Shaping an antibody to fit a Trm112 family protein

An arginine on a helix stands out in this binding site, a long, charged side chain among the leucines, isoleucines and valine of the neighboring strands and loops. The target is a Trm112 family protein from a Planctomycetales bacterium, and the binder is an antibody Fv. All structures and binding effects here are model predictions, not experimental findings.

Target sequence: MVNIADELLLRLQCPVTRQPLLNAKPHVLDRANDLINERKLTNRSGETVEDGLEHGLIDQAGLWLYAIRDGIVCLLADEAIALNHIGIQQDEAKE

Starting heavy and light chains: VH: EVQLVESGGGLVQPGGSLRLSCAASGFTFSIYAMHWVRQAPGKGLEWVASIDPINGGTSYADSVKGRFTISADTSKNTAYLQMNSLRAEDTAVYYCARSAIFLLREGDIVPVLRYWGQGTLVTVSS VL: DIQMTQSPSSLSASVGDRVTITCRASQSISNELAWYQQKPGKAPKLLIYSASRLLSGVPSRFSGSRSGTDFTLTISSLQPEDFATYYCQQLYSYPWTFGQGTKVEIK

Folding the sequences together gives this model.
């Protein structure tokens, strides 16, 4: 389990909203991974997300999720996962 | 969309100075590290310098330490490379670059250079 | 400083050939290696990061692998647009260093 330290998060931003990033809570990751296992999740480019998330970052507005896999985070707008598409409302994403 | 545009290259005599600019758009400039990489004509790539805009931390290749200074002006979304005491071996195309992909380490993130400008040519010749 | 020894320096190949390019690091660098493609007059383009991870949009004929300090870029079936110069780069420590490049030419 790799949470990114808060001081390192200062060096990152959401490529879609330009807002700060927060570590995703476990319930966000669990929901995303359920949909990935069912092959029901697409990213912003329309591609099916095929690999599960070990961890993730969300933007401060609670709109977008970015996967962390094998210690790598890709902050590319096309790879963003919309939180409302996994059934997570903005305020729920940060609980 | 991320765009990086280098400028300020030209012909300069040995011992002279130039300042290169890298104008950035499509992202919040103040939080992303910026990097300069150069390529001598017909040669390979050489990393030159990096700046972390959060803490102002800089790193330089040994070949340019003490002669080149990387800086950033967040109000202008522009990184600079001040090049002093230029030598013939500094002749190269100079690229600026920015990451969007990061390898996580304990206490650090390692940038992978995703976005590159088209470069600006510096020629140091008598 | 970490030296990246890239081989071969050039190769000639035909469309459809399997092409293999190697980089050897002078010390362990974990998986912290990237591969770039560069065409004449153009900036480098990122192909592969973390030794084996393909950037989205890069054709699947490109792949990367690691064995210890030896890293390999493979093009499974060379296409006309793949004639270019390829560079590896270690990201493990400053100063970041590149391999010398491998020019892939049409036979």
């Amino acid at each position: 389990m790799v949470n990114i330290a808060d001081e390192l998060l200062l060096r990152l931003q959401c490529p879609v909203t330009r807002q700060p990033l927060l570590n995703a809570k476990p319930h966000v990751l669990d929901r995303a991974n359920d949909l990935i296992n069912e092959r029901k999740l697409t990213n912003r480019s329309g591609e099916t997300v095929e690999d599960g998330l070990e961890h993730g970052l969300i933007d401060q507005a609670g709109l977008w999720l970015y996967a962390i896999r094998d210690g790598i985070v890709c902050l590319l707008a096309d790879e963003a996962i919309a939180l409302n598409h996994i059934g997570i409302q903005q305020d729920e994403a940060k609980e | 969309e991320v765009q990086l545009v280098e400028s300020g290259g030209g012909l300069v005599q040995p011992g002279g100075s130039l300042r290169l600019s890298c104008a950035a758009s499509g992202f919040t400039f103040s939080i992303y590290a910026m990097h300069w990489v150069r390529q001598a004509p017909g040669k390979g790539l050489e990393w030159v310098a990096s700046i972390d805009p959060i803490n102002g931390g800089t790193s330089y290749a040994d070949s340019v330490k003490g002669r080149f200074t990387i800086s950033a002006d967040t109000s202008k979304n522009t990184a600079y490379l001040q090049m002093n005491s230029l030598r013939a071996e500094d002749t190269a195309v100079y690229y600026c670059a920015r990451s969007a992909i990061f390898l996580l380490r304990e206490g650090d993130i390692v940038p992978v250079l995703r976005y590159w400008g088209q470069g600006t040519l510096v020629t140091v010749s008598s | 400083d970490i030296q990246m020894t890239q081989s071969p320096s050039s190769l000639s190949a035909s469309v459809g050939d399997r092409v293999t390019i190697t980089c050897r690091a002078s010390q362990s660098i974990s998986n912290e290696l990237a591969w770039y493609q560069q065409k004449p007059g153009k900036a480098p383009k990122l192909l592969i990061y973390s030794a084996s991870r393909l950037l989205s949009g890069v054709p699947s004929r490109f792949s990367g692998s690691r064995s210890g300090t030896d890293f390999t870029l493979t093009i499974s079936s060379l296409q006309p647009e793949d004639f270019a110069t390829y560079y590896c780069q270690q990201l493990y420590s400053y100063p970041w260093t590149f391999g010398q490049g491998t020019k892939v030419e049409i036979k």

Numbering is sequential along each chain. At the start, heavy Asp52 forms a salt bridge with that arginine, target Arg11. In CDR-H3, heavy Ala100, Phe102 and Leu104 make backbone hydrogen bonds with target Leu75, Val73 and Gly71, respectively, much as neighboring strands do in a sheet. The light chain meets the target around Asp70 and Ile72. Each trial mutates the running best, initially this design.

As far as binding goes, heavy G26T + Y115L is predicted to be detrimental. Heavy Gly26 in CDR-H1 only grazes target Arg18, and heavy Tyr115 in CDR-H3 grazes target Leu76. The variant has no reliable pose, meaning that its new contacts cannot be read, and such light original contacts do not explain the loss.

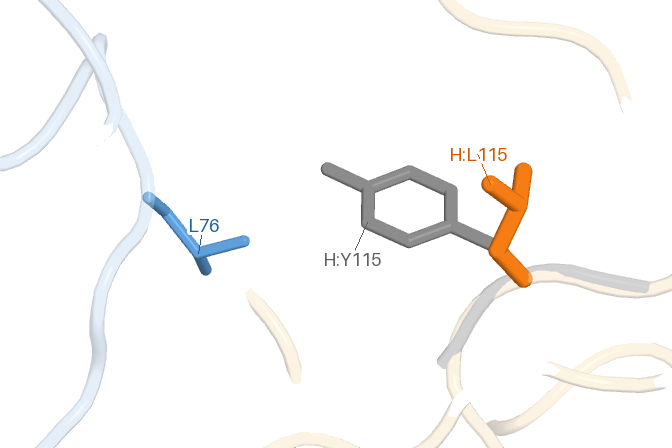
Heavy Y115L overlaid on the earlier pose near target Leu76, with the old side chain gray, the new one orange and target residues blue. Throughout, dashed lines are the polar contacts of just the one model drawn; the text counts only contacts that most of the models share.

One would expect the heavy L104Y + Y115F variant to bind much more weakly than the running best. Heavy Leu104 packs against target Ile4, Ile68 and Gly71, and no dependable pose emerges for its replacement. Tyrosine may fit that greasy hollow poorly, although the hydroxyl lost at 115 could also matter.

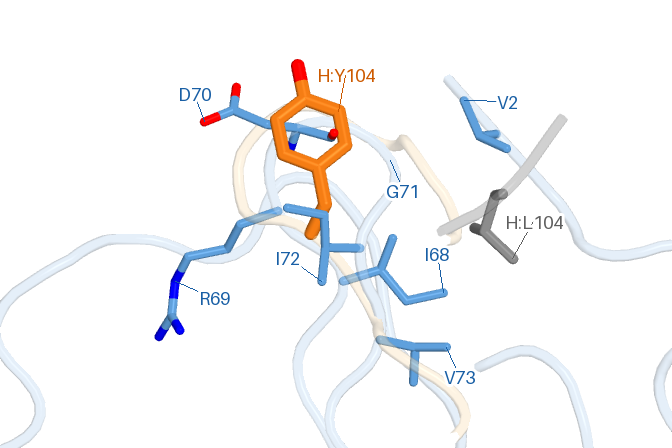
Heavy L104Y overlaid on the earlier pose, with target Val2 and Ile68 through Val73.

The heavy G107D variant is predicted to be a stronger binder than the running best. This CDR-H3 position only brushes target Leu8, as glycine or as aspartate, so the benefit seems indirect. Heavy Asp108 gains a salt bridge with target Arg11, heavy Tyr32 now packs against target Leu75, and heavy Ala100 against target Leu76, while heavy Thr28 loses a backbone hydrogen bond to target Gln13. Replacing flexible glycine may settle the loop into a more useful shape. G107D is carried forward.

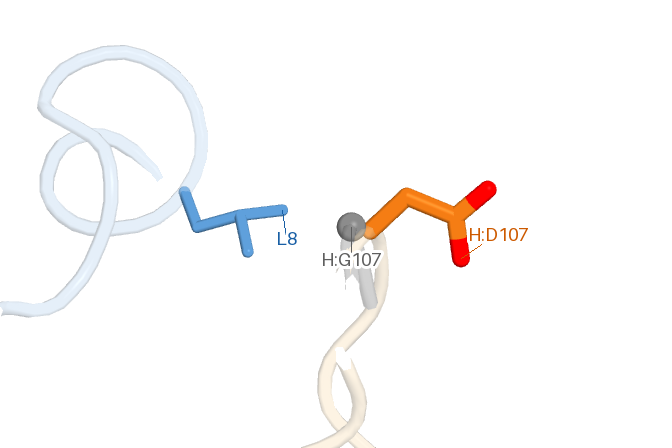
Heavy G107D beside target Leu8.

Carrying heavy S99L + L104I, the binder is predicted to bind far worse than the running best. Heavy Ser99, at the base of CDR-H3, has no lasting target contact, whereas Leu104 now also reaches target Val73. The variant cannot be placed with confidence. Isoleucine is as hydrophobic as leucine but branches closer to the backbone, so shape may matter here, or the added bulk at 99 may disturb the loop.

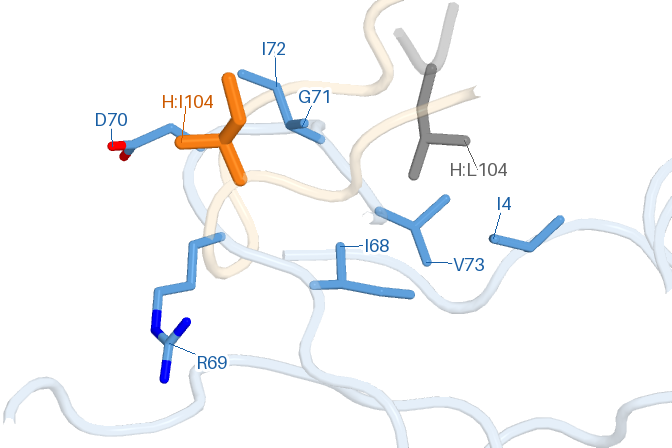
Heavy L104I overlaid on the earlier pose, with target Ile4 and Ile68 through Val73.

Carrying heavy A100T, the modelled complex appears much less stable than the running best. Heavy Ala100 hydrogen-bonds to the backbone of target Leu75 and tucks its methyl against Leu76. With threonine the pose becomes uncertain. Two backbones this close probably leave little room for a branched side chain.

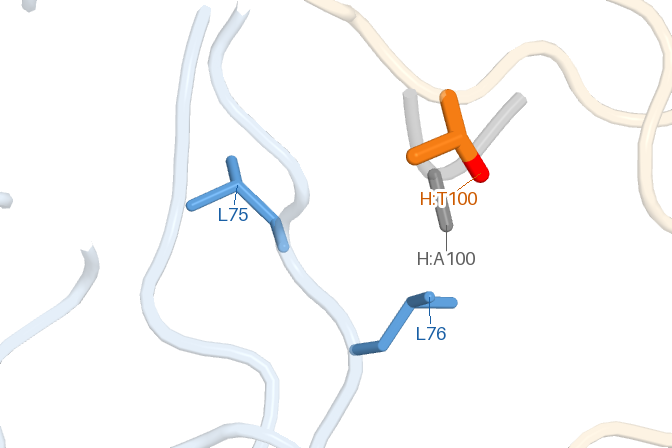
Heavy A100T overlaid on the earlier pose, with target Leu75 and Leu76.

For predicted binding, heavy T28I + I109V is strongly detrimental. Heavy Thr28 in CDR-H1 rests against target Arg18, and heavy Ile109 in CDR-H3 covers target Leu8, Arg11 and Leu12. No trustworthy pose results. Valine may leave that helical patch underfilled, but the loss of the threonine hydroxyl could contribute too.

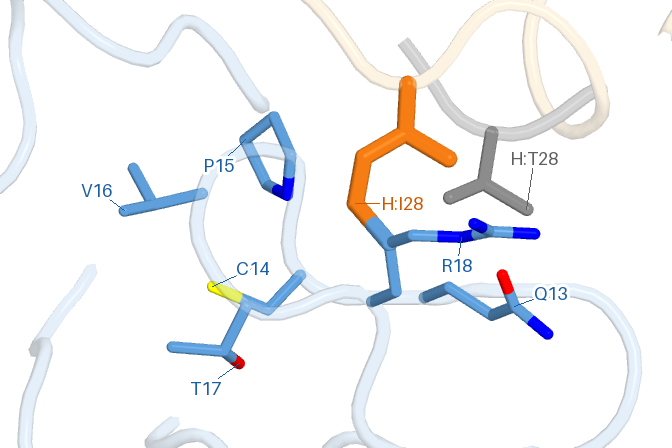
Heavy T28I with target Gln13 through Arg18.

One would expect heavy I31F to weaken binding greatly relative to the running best. Heavy Ile31 in CDR-H1 lies against target Arg11 and Gln13, and the variant finds no convincing pose. The change stays hydrophobic, which suggests that the size or rigid shape of the ring is the problem.

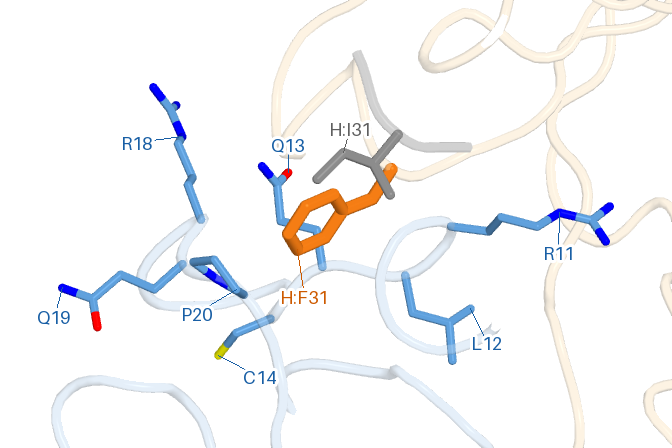
Heavy I31F overlaid on the earlier pose, with target Arg11 through Cys14 and Arg18 through Pro20.

The heavy Y32F + P111K variant is, by prediction, much the weaker binder. Heavy Tyr32 in CDR-H1 hydrogen-bonds to the backbone of target Gln13 and leans on Leu75, while heavy Pro111 makes no consistent target contact. The variant's placement is unresolved. Phenylalanine lacks the hydroxyl for that bond, and removing proline may loosen CDR-H3, so either could be responsible.

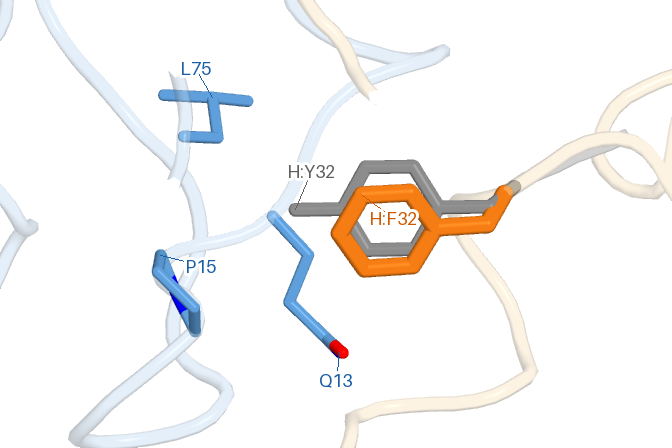
Heavy Y32F overlaid on the earlier pose, with target Gln13, Pro15 and Leu75.

Carrying light Y49W, the binder is expected to bind far worse than the running best. Light Tyr49 is a framework residue that sits against target Ile72. Tryptophan yields no reliable pose, perhaps because its double ring is too wide for the space.

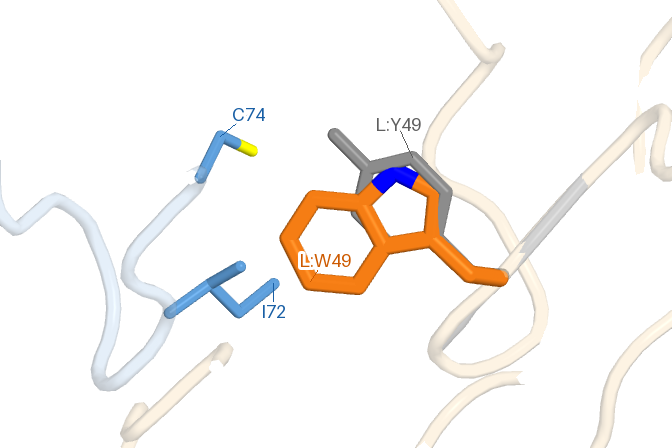
Light Y49W overlaid on the earlier pose, with target Ile72 and Cys74.

With heavy I101R + D107E, the predicted complex appears far less stable. Heavy Ile101 contacts target Cys74 within the paired stretch of CDR-H3, while Asp107 just brushes target Leu8. No clear pose remains. A long, charged arginine seems ill suited to this nonpolar contact, though the longer acid at 107 is not tested separately.

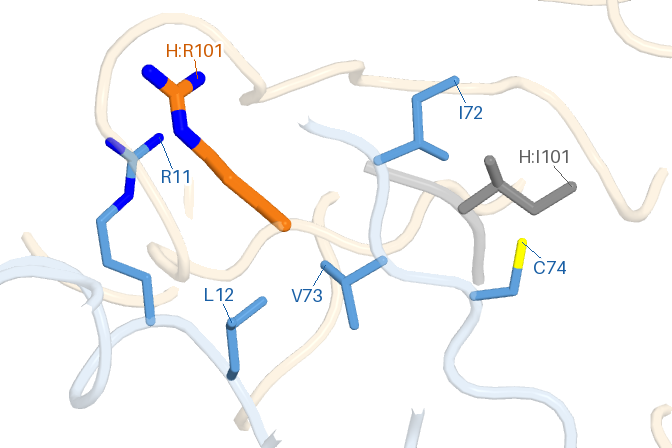
Heavy I101R overlaid on the earlier pose, with target Arg11, Leu12 and Ile72 through Cys74.

As far as binding goes, heavy D52W + light R53D is predicted to be very harmful. Heavy Asp52 in CDR-H2 pairs with target Arg11, and light Arg53 in CDR-L2 pairs with target Asp70 while lying against Ile72. The variant has no dependable pose. Neither replacement can keep its salt bridge, and the new aspartate would face a like charge.

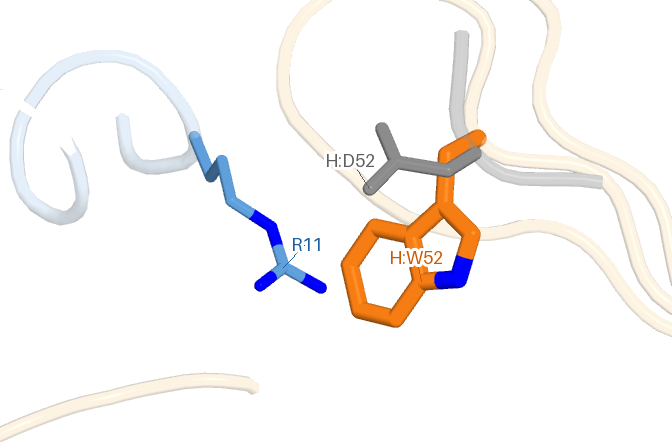
Heavy D52W overlaid on the earlier pose beside target Arg11.

One would expect the heavy I31S + D108I variant to bind much more weakly than the running best. Serine offers little of the surface that heavy Ile31 presents to target Arg11 and Gln13, and isoleucine cannot replace the salt bridge from heavy Asp108 to Arg11. With the pose uncertain, either loss, or both, may account for the result.

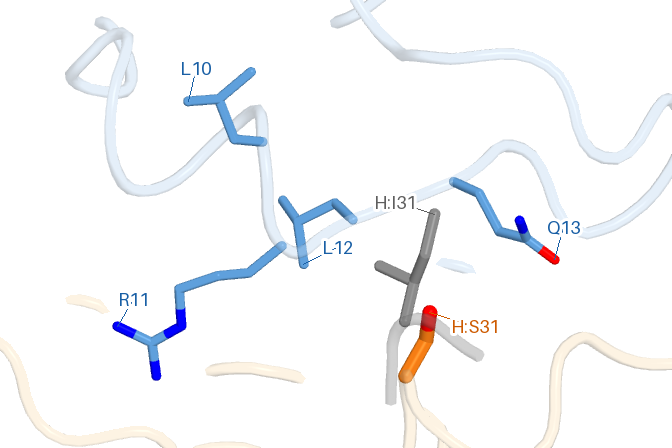
Heavy I31S with target Leu10 through Gln13.

The heavy D52M + I109S variant is computed to be the weaker binder by a wide margin. Methionine removes a negative partner of target Arg11, and serine removes most of the hydrophobic cover over target Leu8 and Leu12. No credible pose appears, plausibly because both changes undercut the hold on the same end of the helix.

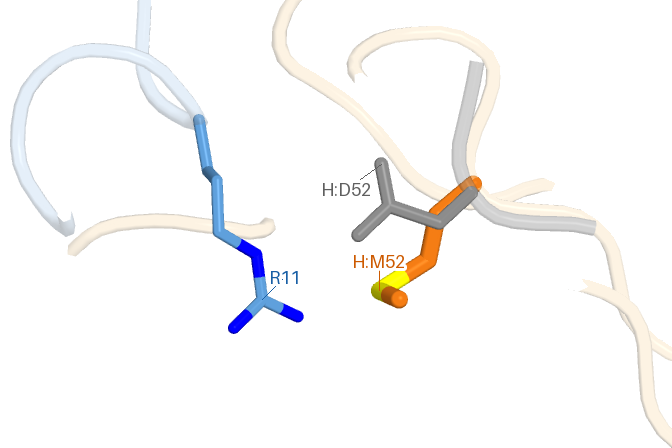
Heavy D52M overlaid on the earlier pose beside target Arg11.

Carrying heavy D52N + D107Y, the binder is predicted to bind far worse than the running best. Asparagine keeps the shape of heavy Asp52 without the charge that attracts target Arg11, while tyrosine adds a large ring near target Leu8. The pose is again unreliable. Every replacement of Asp52 so far is consistent with a need for negative charge, but each comes with a second mutation.

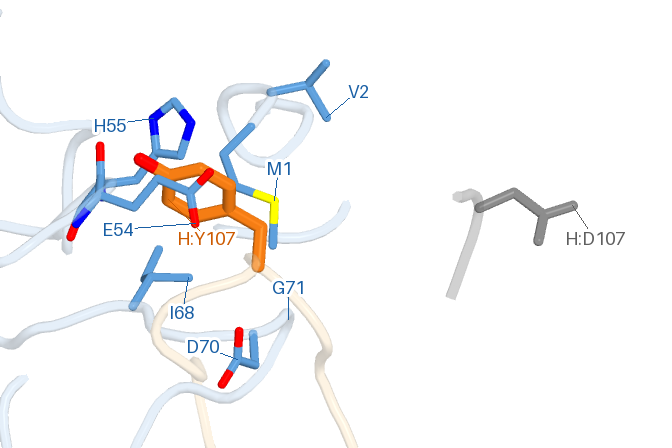
Heavy D107Y overlaid on the earlier pose, with target residues including Ile68, Asp70 and Gly71.

Carrying heavy F27N + light S50N, the modelled complex appears more stable than the running best. Heavy position 27 in CDR-H1 has no lasting target contact before or after, and light position 50 in CDR-L2 only grazes target Ile72 in both forms. Heavy Ile109 even loses its packing against target Arg11. The contacts do not explain the gain, and both mutations are carried forward.

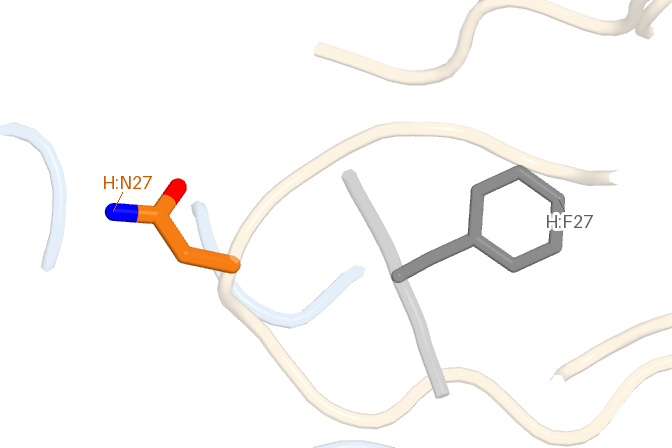
Heavy F27N with the old binder overlaid on the new pose and no target residue close enough to draw.

For predicted binding, heavy A100I is strongly detrimental. Like alanine, isoleucine still rests on target Leu76, but the backbone hydrogen bond with target Leu75 disappears. Together with the threonine result, this suggests that a branched side chain here pushes the paired backbones apart.

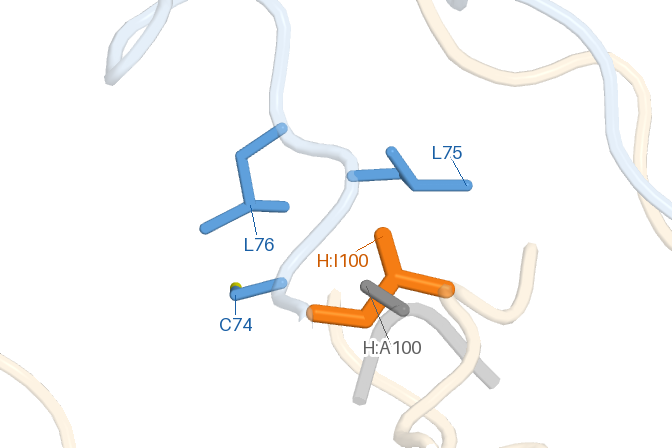
Heavy A100I with target Cys74, Leu75 and Leu76.

One would expect the heavy T28L + F102V variant to bind more weakly than the running best. Heavy Thr28, by now against target Ala77, loses that contact as leucine. Heavy Val102 keeps the backbone bond with target Val73 but gives up the phenylalanine's packing against Leu12, Val73 and Leu75. Heavy Ile109 regains target Arg11, apparently too little to compensate. The missing ring is a likely cause, though it is not isolated.

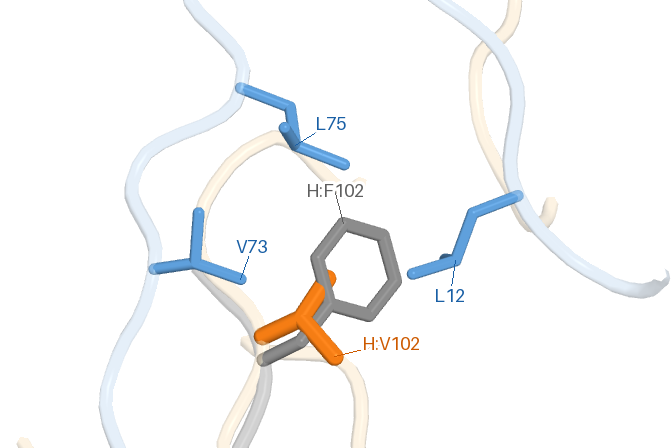
Heavy F102V with target Leu12, Val73 and Leu75.

The heavy F102Y + L103M variant is predicted to be a stronger binder than the running best. Heavy Tyr102 keeps the ring's contacts with target Leu12, Val73 and Leu75, along with the backbone bond. Heavy Met103 only skims target Gly71 and Ile72, where leucine packed against Ile72. Elsewhere, heavy Thr28 picks up target Arg18 and heavy Ile31 picks up target Pro15. A small shift in seating may explain the gain, which cannot be assigned to either mutation alone. Both are kept.

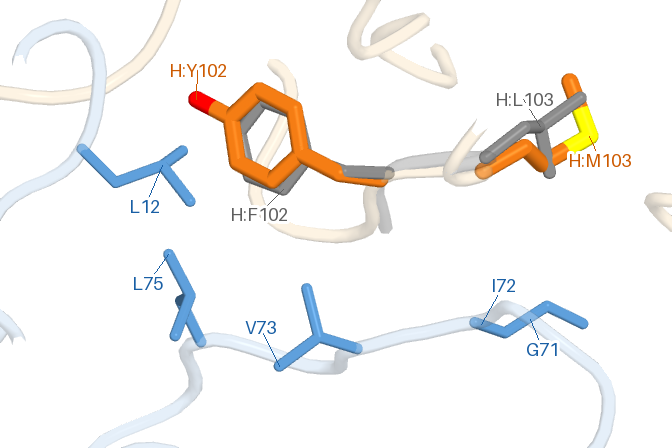
Heavy F102Y + L103M with target Leu12, Gly71, Ile72, Val73 and Leu75.

This variant is the best overall, carrying heavy F27N + F102Y + L103M + G107D and light S50N. Its interface is modelled with confidence, and it is predicted to bind far better than the starting design.

Final heavy and light chains: VH: EVQLVESGGGLVQPGGSLRLSCAASGNTFSIYAMHWVRQAPGKGLEWVASIDPINGGTSYADSVKGRFTISADTSKNTAYLQMNSLRAEDTAVYYCARSAIYMLREDDIVPVLRYWGQGTLVTVSS VL: DIQMTQSPSSLSASVGDRVTITCRASQSISNELAWYQQKPGKAPKLLIYNASRLLSGVPSRFSGSRSGTDFTLTISSLQPEDFATYYCQQLYSYPWTFGQGTKVEIK

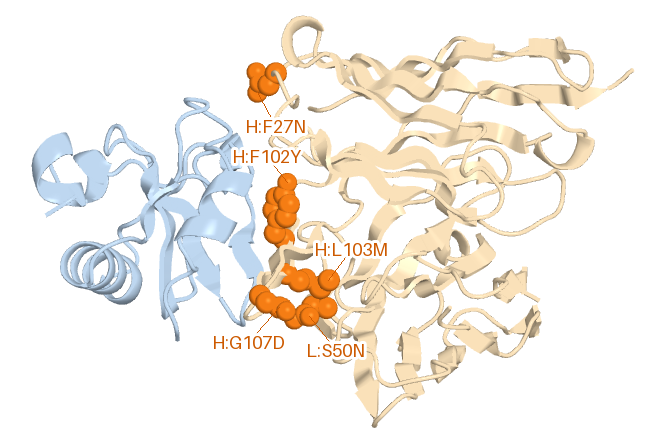
The whole final complex, with the target pale blue, the binder pale orange and the side chains that differ from the start as orange spheres.

Against this target, the predictions favor a CDR-H3 that pairs its backbone with target Gly71, Val73 and Leu75 and presents closely fitted side chains. That means a small alanine at heavy 100, isoleucine at 101, an aromatic ring at 102, leucine at 104 and isoleucine at 109, with aspartate preferred to glycine at 107. They also favor keeping heavy Asp52 and Asp108 opposite target Arg11, light Arg53 opposite target Asp70, heavy Ile31 against target Gln13, heavy Tyr32 against target Leu75 and light Tyr49 against target Ile72.

The clearest changes to avoid, because they are tested alone, are branched residues at heavy 100, phenylalanine at heavy 31 and tryptophan at light 49. Variants that remove salt bridges or shrink the hydrophobic contacts also fare poorly in the models, although that evidence comes from paired mutations.